# Shaping a minibinder against a chorismate mutase/prephenate dehydratase

A tyrosine on one of the target's helices is the most distinctive residue of this site, touched by side chains from two helices of the starting 64-residue minibinder. The target is the bifunctional chorismate mutase/prephenate dehydratase of Hathewaya, possibly a single domain of it. All structures and binding outcomes described here are computed, not measured.

Target sequence: MEDIKNIRREIDNIDKELVRIFEERLNLSLKVMEYKKERSLPILDKNREEQVIKQAKENLNNIKYEEYLEDFFTKLMEISKKVQYHVGYKE

Starting binder: SMELADQFFDKYFNGELTKEDAIQFREEFKIEYERAKKEGSKEAKKEIFIIKWAFEVIKEHLSQ

Folding the sequences together gives this model.
Amino acid sequence: MEDIKNIRREIDNIDKELVRIFEERLNLSLKVMEYKKERSLPILDKNREEQVIKQAKENLNNIKYEEYLEDFFTKLMEISKKVQYHVGYKE
Amino acid sequence: SMELADQFFDKYFNGELTKEDAIQFREEFKIEYERAKKEGSKEAKKEIFIIKWAFEVIKEHLSQ
């Protein structure tokens, strides 16, 4: 078995977990929207978004990935807002 | 109305919302906000929620 086939199998396994966690995160973002809707709270929370990125950086072990991690979470939060509008608000 | 919100959020999510657009939408949303407050129905409350979200986006967008 070539190393590339084993590496791809490991990536495929990680991707399965990424999809599962991605769905869980989106479902939680919809719950956050409902919570804010019920209490008339603002949807945008810049301080929270900054804290999310800060926490992600603190959890990172390899600092050479820091810039890419920030890009990743920034995109995740953009996607979450789109889902909140299209799936959560518009039903 | 839902049509106004769709036009605004489509531009916002696609990165196509200009400062000029944001100013124009703000004025249109102000009109819709007053209409929805006067109506007071359950559907009007949903419109107020989305209009407030749009105002938050506009405020942030114009501050950049």

That tyrosine, Tyr85, meets Asp6, Phe9 and Phe13 from the binder's first helix and Ile50 and Trp53 from its third. The third helix also reaches the target's Tyr89 and its loop from Pro42 to Leu44. Each candidate mutates the running best and is compared with it.

## 1. Position 47

Mutating glutamate 47 to arginine leaves predicted binding essentially unchanged. Either side chain only grazes the target's Tyr89, so the charge reversal gains no partner. The starting design remains the running best.

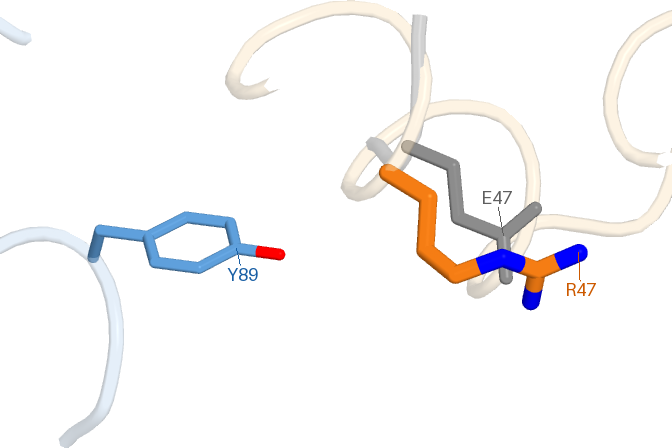
Glutamate 47 to arginine beside the target's Tyr89, with the old side chain gray, the new one orange and target residues blue. Each close-up shows one of several predicted models, with close polar atoms joined by dashes; the text follows the consensus of the predictions, so the two can differ.

## 2. Positions 49 and 57

Changing phenylalanine 49 to arginine and valine 57 to alanine is predicted to destabilize the complex. Phe49 lies against the target's Met33, Lys37, Ile43 and Tyr89. Arginine loses Met33 and Ile43 and brings positive charge near Lys37, while residue 57 skims the target's Leu44 in either form. Lost packing and repulsion are plausible causes, but the mutations are not separated, and both are dropped.

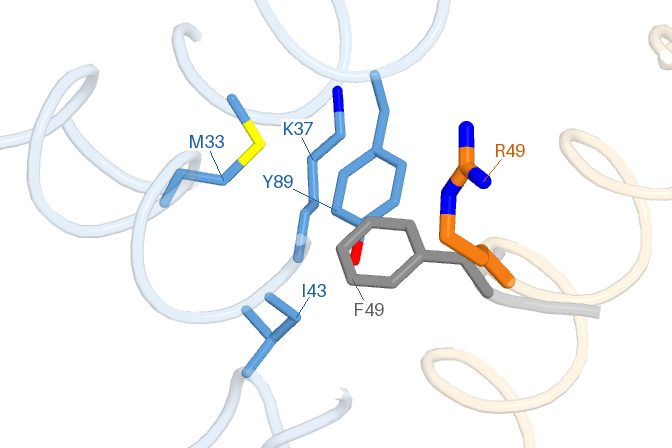
Phenylalanine 49 to arginine, with the target's Met33, Lys37, Ile43 and Tyr89.

## 3. Positions 9 and 47

For phenylalanine 9 to leucine with glutamate 47 to methionine, the predicted effect is strongly negative. No reliable bound arrangement emerges. Phe9 had rested on the target's Tyr85, whereas Glu47 was peripheral, so suspicion falls on the lost ring, although this pair cannot establish that. Neither is kept.

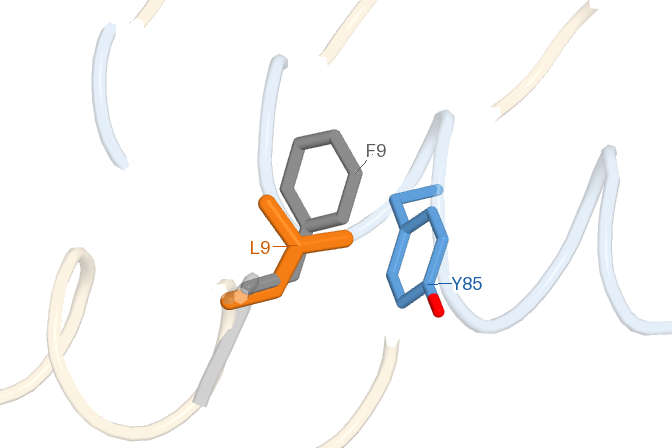
Phenylalanine 9 to leucine, with the target's Tyr85.

## 4. Position 60

Glutamate 60 to aspartate has a neutral predicted effect. The shorter acid turns glancing contact with the target's Leu44 and Lys46 into closer packing and forms a salt bridge with that lysine. An exposed ion pair may gain little over contact with water. Glu60 stays.

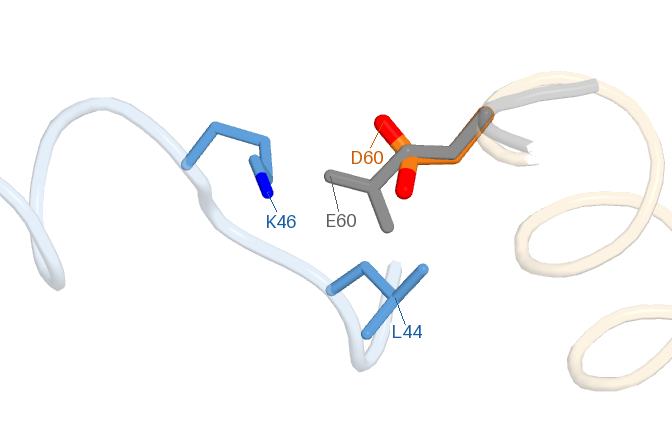
Glutamate 60 to aspartate, with the target's Leu44 and Lys46.

## 5. Positions 46 and 56

The candidate combining lysine 46 to asparagine and glutamate 56 to glutamine is expected to be a stronger binder. Asn46 gives up the lysine's backbone hydrogen bond to the target's Tyr89 and only brushes Tyr89 and Lys37. Gln56, like the glutamate, lies against the target's Pro42 and Leu44 and hydrogen-bonds to the backbone of Ile43 and Leu44.

Nearby, the binder's Phe49 trades the target's Tyr89 for Lys36, and Trp53 gains Leu44 and Lys81. The helix may be better seated, though neither mutation can take sole credit. This becomes the running best.

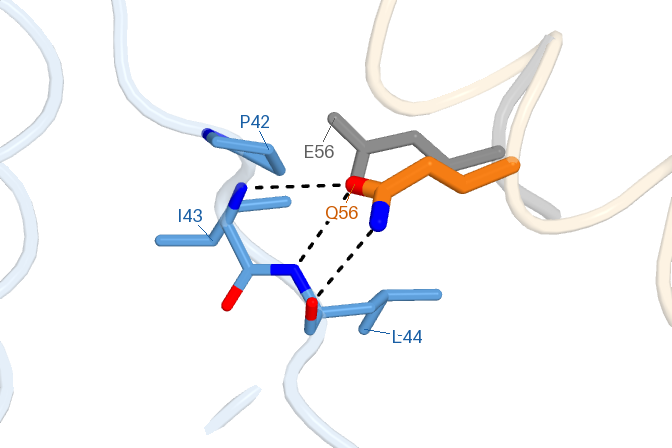
Glutamate 56 to glutamine, with the target's Pro42, Ile43 and Leu44.

## 6. Positions 13 and 60

Phenylalanine 13 to tyrosine together with glutamate 60 to arginine is predicted to destabilize the complex greatly. Tyr13 keeps the target's Lys82 and Tyr85 but loses Lys81, and the binder's Ala5 and Asp6 lose backbone hydrogen bonds to Tyr85. Arg60 pairs with the target's Glu49 but approaches the like-charged Lys81. Either mutation could contribute, and both are discarded.

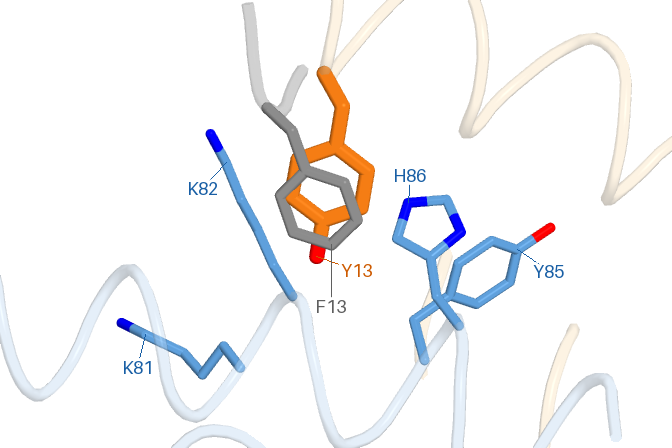
Phenylalanine 13 to tyrosine, with the target's Lys81, Lys82, Tyr85 and His86.

## 7. Position 13

Phenylalanine 13 to tyrosine on its own is expected to give a much weaker binder. The ring now touches the target's His86, but again leaves Lys81, and the same backbone bonds to Tyr85 disappear. The added hydroxyl, bulky and costly to bury, may displace the first helix. It could account for the previous loss without Arg60. Phe13 is retained.

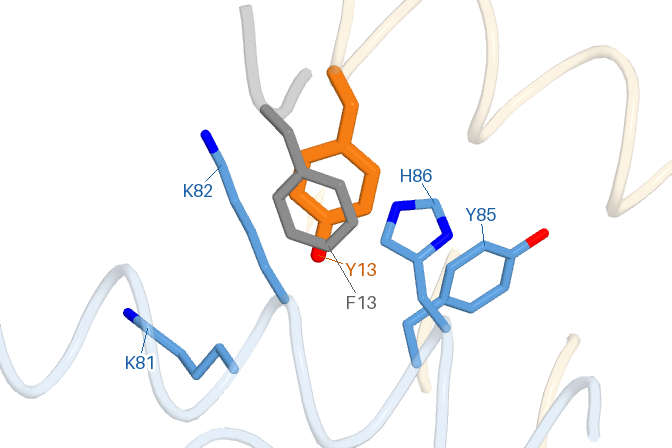
Phenylalanine 13 to tyrosine as a single mutation, with the target's Lys81, Lys82, Tyr85 and His86.

## 8. Position 53

With tryptophan 53 to isoleucine, the predicted effect is severely negative, and the binder can no longer be placed with confidence. The indole spans the target's Ile43, Leu44, Lys81, Gln84 and Tyr85, linking loop and helix. A small branched side chain presumably cannot cover that distance, so Trp53 stays.

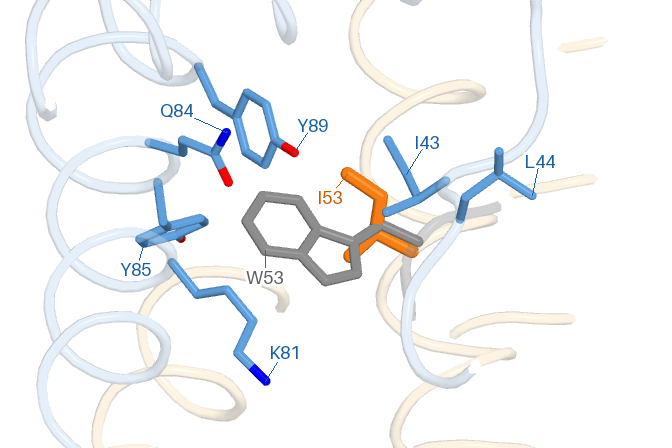
Tryptophan 53 to isoleucine, with the target's Ile43, Leu44, Lys81, Gln84, Tyr85 and Tyr89.

## 9. Position 23

Isoleucine 23 to lysine is predicted to leave the complex about as stable as before. Neither residue, on the binder's second helix, makes lasting contact with the target, which probably explains the tolerance. The mutation is not adopted.

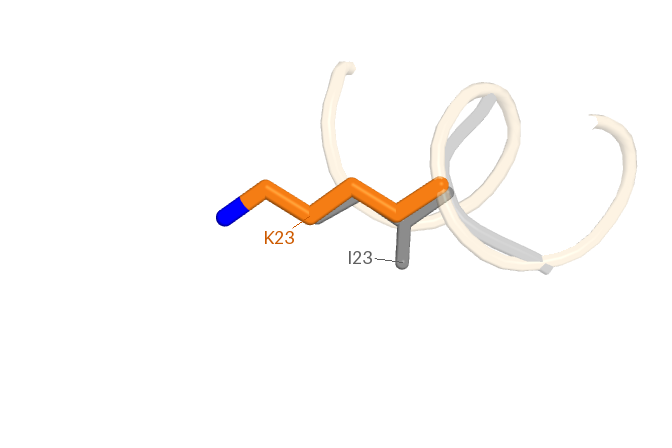
Isoleucine 23 to lysine, with no target residue close enough to draw.

## 10. Position 47

Glutamate 47 to arginine, made on the current running best, is predicted to stabilize the complex. Both residues still only graze the target's Tyr89, so contacts do not explain the gain. The mutation was neutral in candidate 1, and arginine may be more welcome now that the binder's neighboring Lys46 is gone. Arg47 joins the running best.

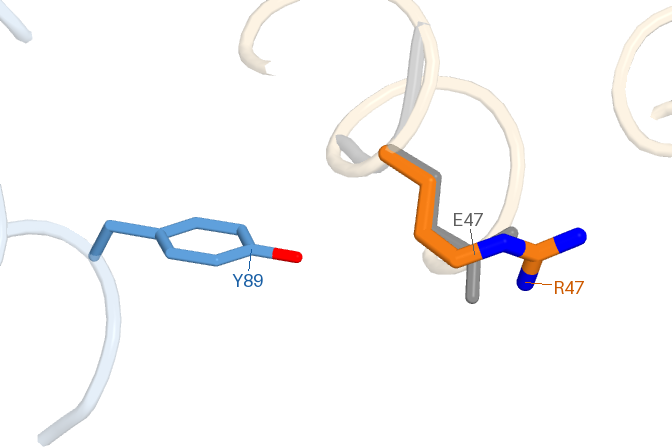
Glutamate 47 to arginine, with the target's Tyr89.

## 11. Position 50

Isoleucine 50 to phenylalanine is expected to make a weaker binder. The ring keeps the target's Tyr85 and Tyr89 and reaches on to Met33 and Lys37. Broader contact need not mean a better fit, and the ring may crowd a space that isoleucine already fills. Ile50 remains.

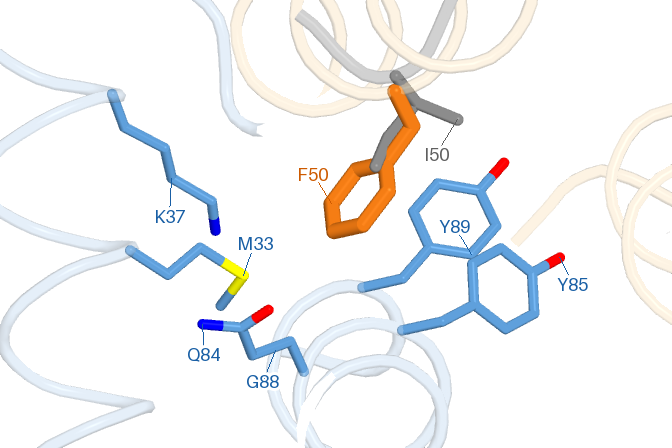
Isoleucine 50 to phenylalanine, with the target's Met33, Lys37, Tyr85 and Tyr89.

## 12. Position 6

The predicted effect of aspartate 6 to threonine is negative. Asp6 hydrogen-bonds to the target's Tyr85 and forms a salt bridge with Lys90, whereas the uncharged threonine scarcely reaches either. Losing this polar attachment probably loosens the first helix, and the mutation is dropped.

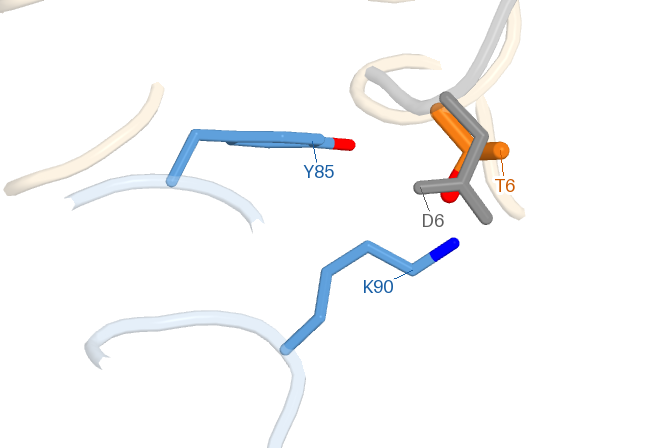
Aspartate 6 to threonine, with the target's Tyr85 and Lys90.

## 13. Position 50

Isoleucine 50 to threonine is predicted to destabilize the complex substantially. Threonine gains a hydrogen bond to the target's Tyr89 but loses Tyr85, and the binder's Asp6, Phe49 and Trp53 each lose some packing. The new bond appears a poor exchange for nonpolar bulk against the tyrosines. Isoleucine is kept.

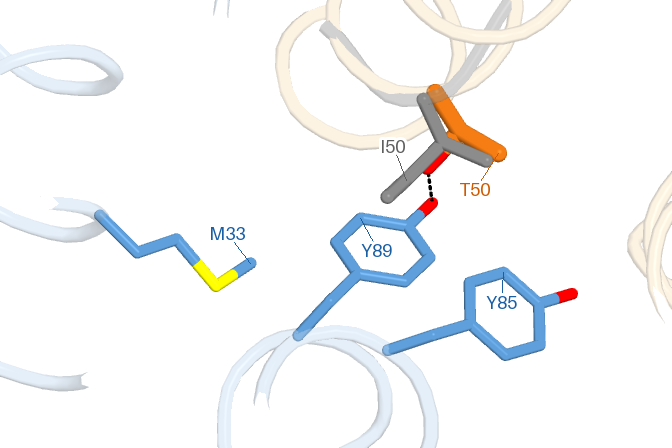
Isoleucine 50 to threonine, with the target's Met33, Tyr85 and Tyr89.

## 14. Position 9

Phenylalanine 9 to leucine alone is expected to yield a far weaker binder. As in candidate 3, no dependable binding mode is found, so Met47 is not needed to explain that result. Leucine is hydrophobic too, which suggests that the target's Tyr85 calls for the size or flat face of a ring. Phe9 stays.

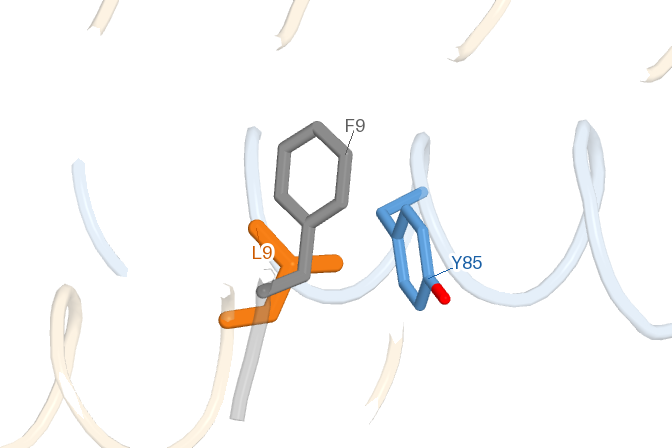
Phenylalanine 9 to leucine as a single mutation, with the target's Tyr85.

## 15. Position 13

Phenylalanine 13 to aspartate has a large negative predicted effect. Aspartate holds on to the target's Lys82, loses Lys81 and Tyr85, and forms no salt bridge. Together with the tyrosine result, this suggests that these lysines offer their hydrocarbon stems to a nonpolar partner. The mutation is discarded.

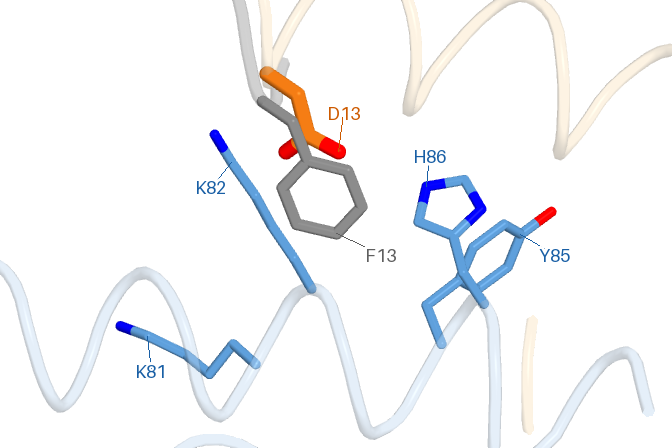
Phenylalanine 13 to aspartate, with the target's Lys81, Lys82, Tyr85 and His86.

## 16. Position 46

Asparagine 46 to tyrosine is predicted to destabilize the complex sharply. The ring settles against the target's Lys37 and loses the asparagine's light touch on Tyr89. Its bulk may be awkward here, but the contacts do not account for so large a loss. Asn46 is retained.

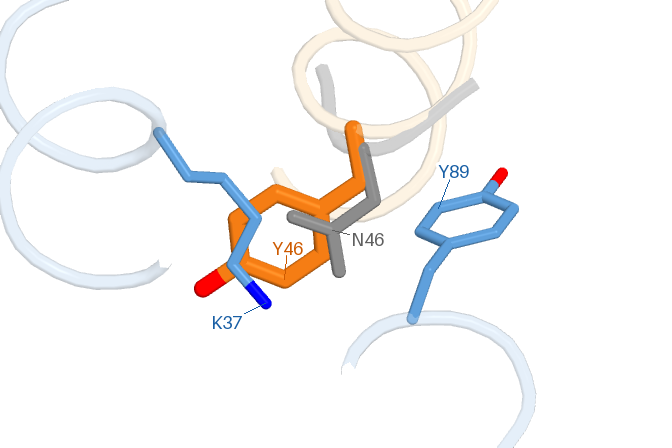
Asparagine 46 to tyrosine, with the target's Lys37 and Tyr89.

## 17. Positions 50 and 60

Isoleucine 50 to valine with glutamate 60 to arginine is expected to produce a weaker binder. The smaller valine still meets the target's Tyr85 and Tyr89. Arg60 swaps a salt bridge with the target's Lys46 for one with Glu49 and again nears Lys81, which the binder's Trp53 no longer contacts. Looser packing or repulsion could be responsible, and neither mutation is kept.

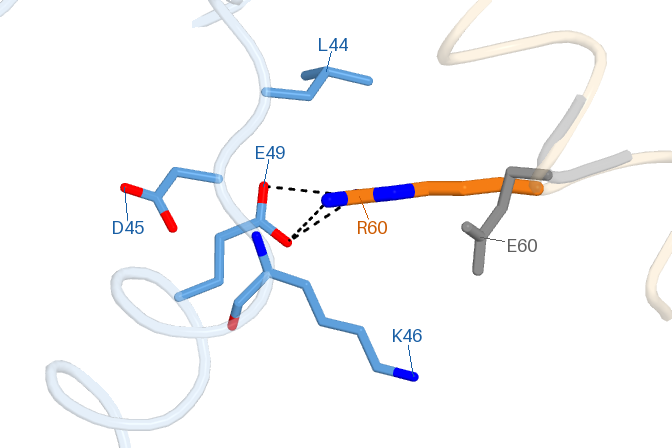
Glutamate 60 to arginine, with the target's Leu44, Asp45, Lys46 and Glu49.

## 18. Position 36

For alanine 36 to leucine, the predicted effect is positive. Neither residue, on the binder's second helix, has sustained contact with the target. However, the binder's Glu3 now packs against and hydrogen-bonds to the target's Tyr89, and Ala5 packs against Tyr85. The benefit is probably indirect, perhaps through firmer packing within the binder. Leu36 is carried forward.

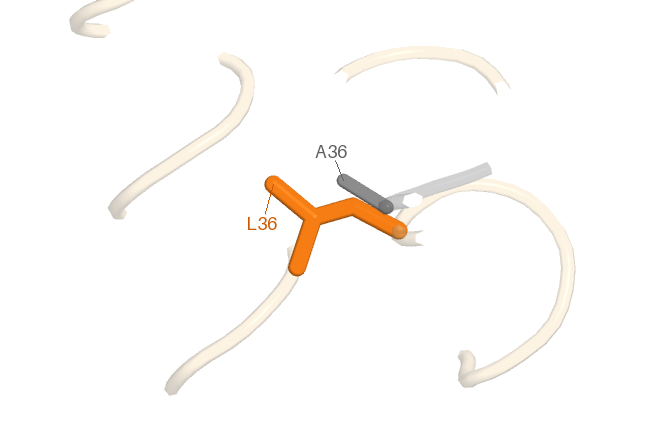
Alanine 36 to leucine, with no target residue close enough to draw.

## What the target favors

Candidate 18 is the best design overall, carrying alanine 36 to leucine, lysine 46 to asparagine, glutamate 47 to arginine and glutamate 56 to glutamine. It is expected to be a much stronger binder than the starting design, and its interface is modelled with confidence.

Final binder: SMELADQFFDKYFNGELTKEDAIQFREEFKIEYERLKKEGSKEAKNRIFIIKWAFQVIKEHLSQ

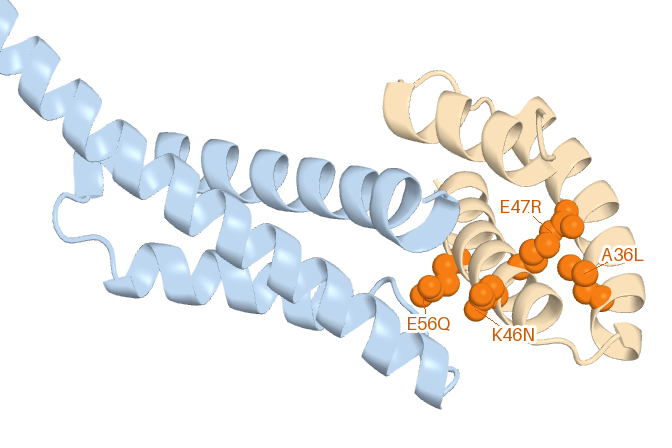
The final complex, with the target pale blue, the binder pale orange and side chains that differ from the start as orange spheres.

The predictions favor a close nonpolar fit around the target's Tyr85: phenylalanine at binder positions 9 and 13, isoleucine at 50, and tryptophan at 53 reaching across to Ile43 and Leu44. Phe49 extends this surface to the target's Met33 and Lys37, though its support comes only from a paired mutation.

At the margins, they favor aspartate at binder position 6 for the target's Tyr85 and Lys90, and Asn46 together with Gln56, which hydrogen-bonds to the target's loop backbone. In that setting Arg47 and Leu36 also help, with little or no direct contact.

They disfavor smaller aliphatic residues at binder positions 9 and 53, a hydroxyl or acid at 13, a ring or polar group at 50, and tyrosine at 46. Arginine at 49 or 60, near target lysines, also looks unpromising, although neither is tested alone.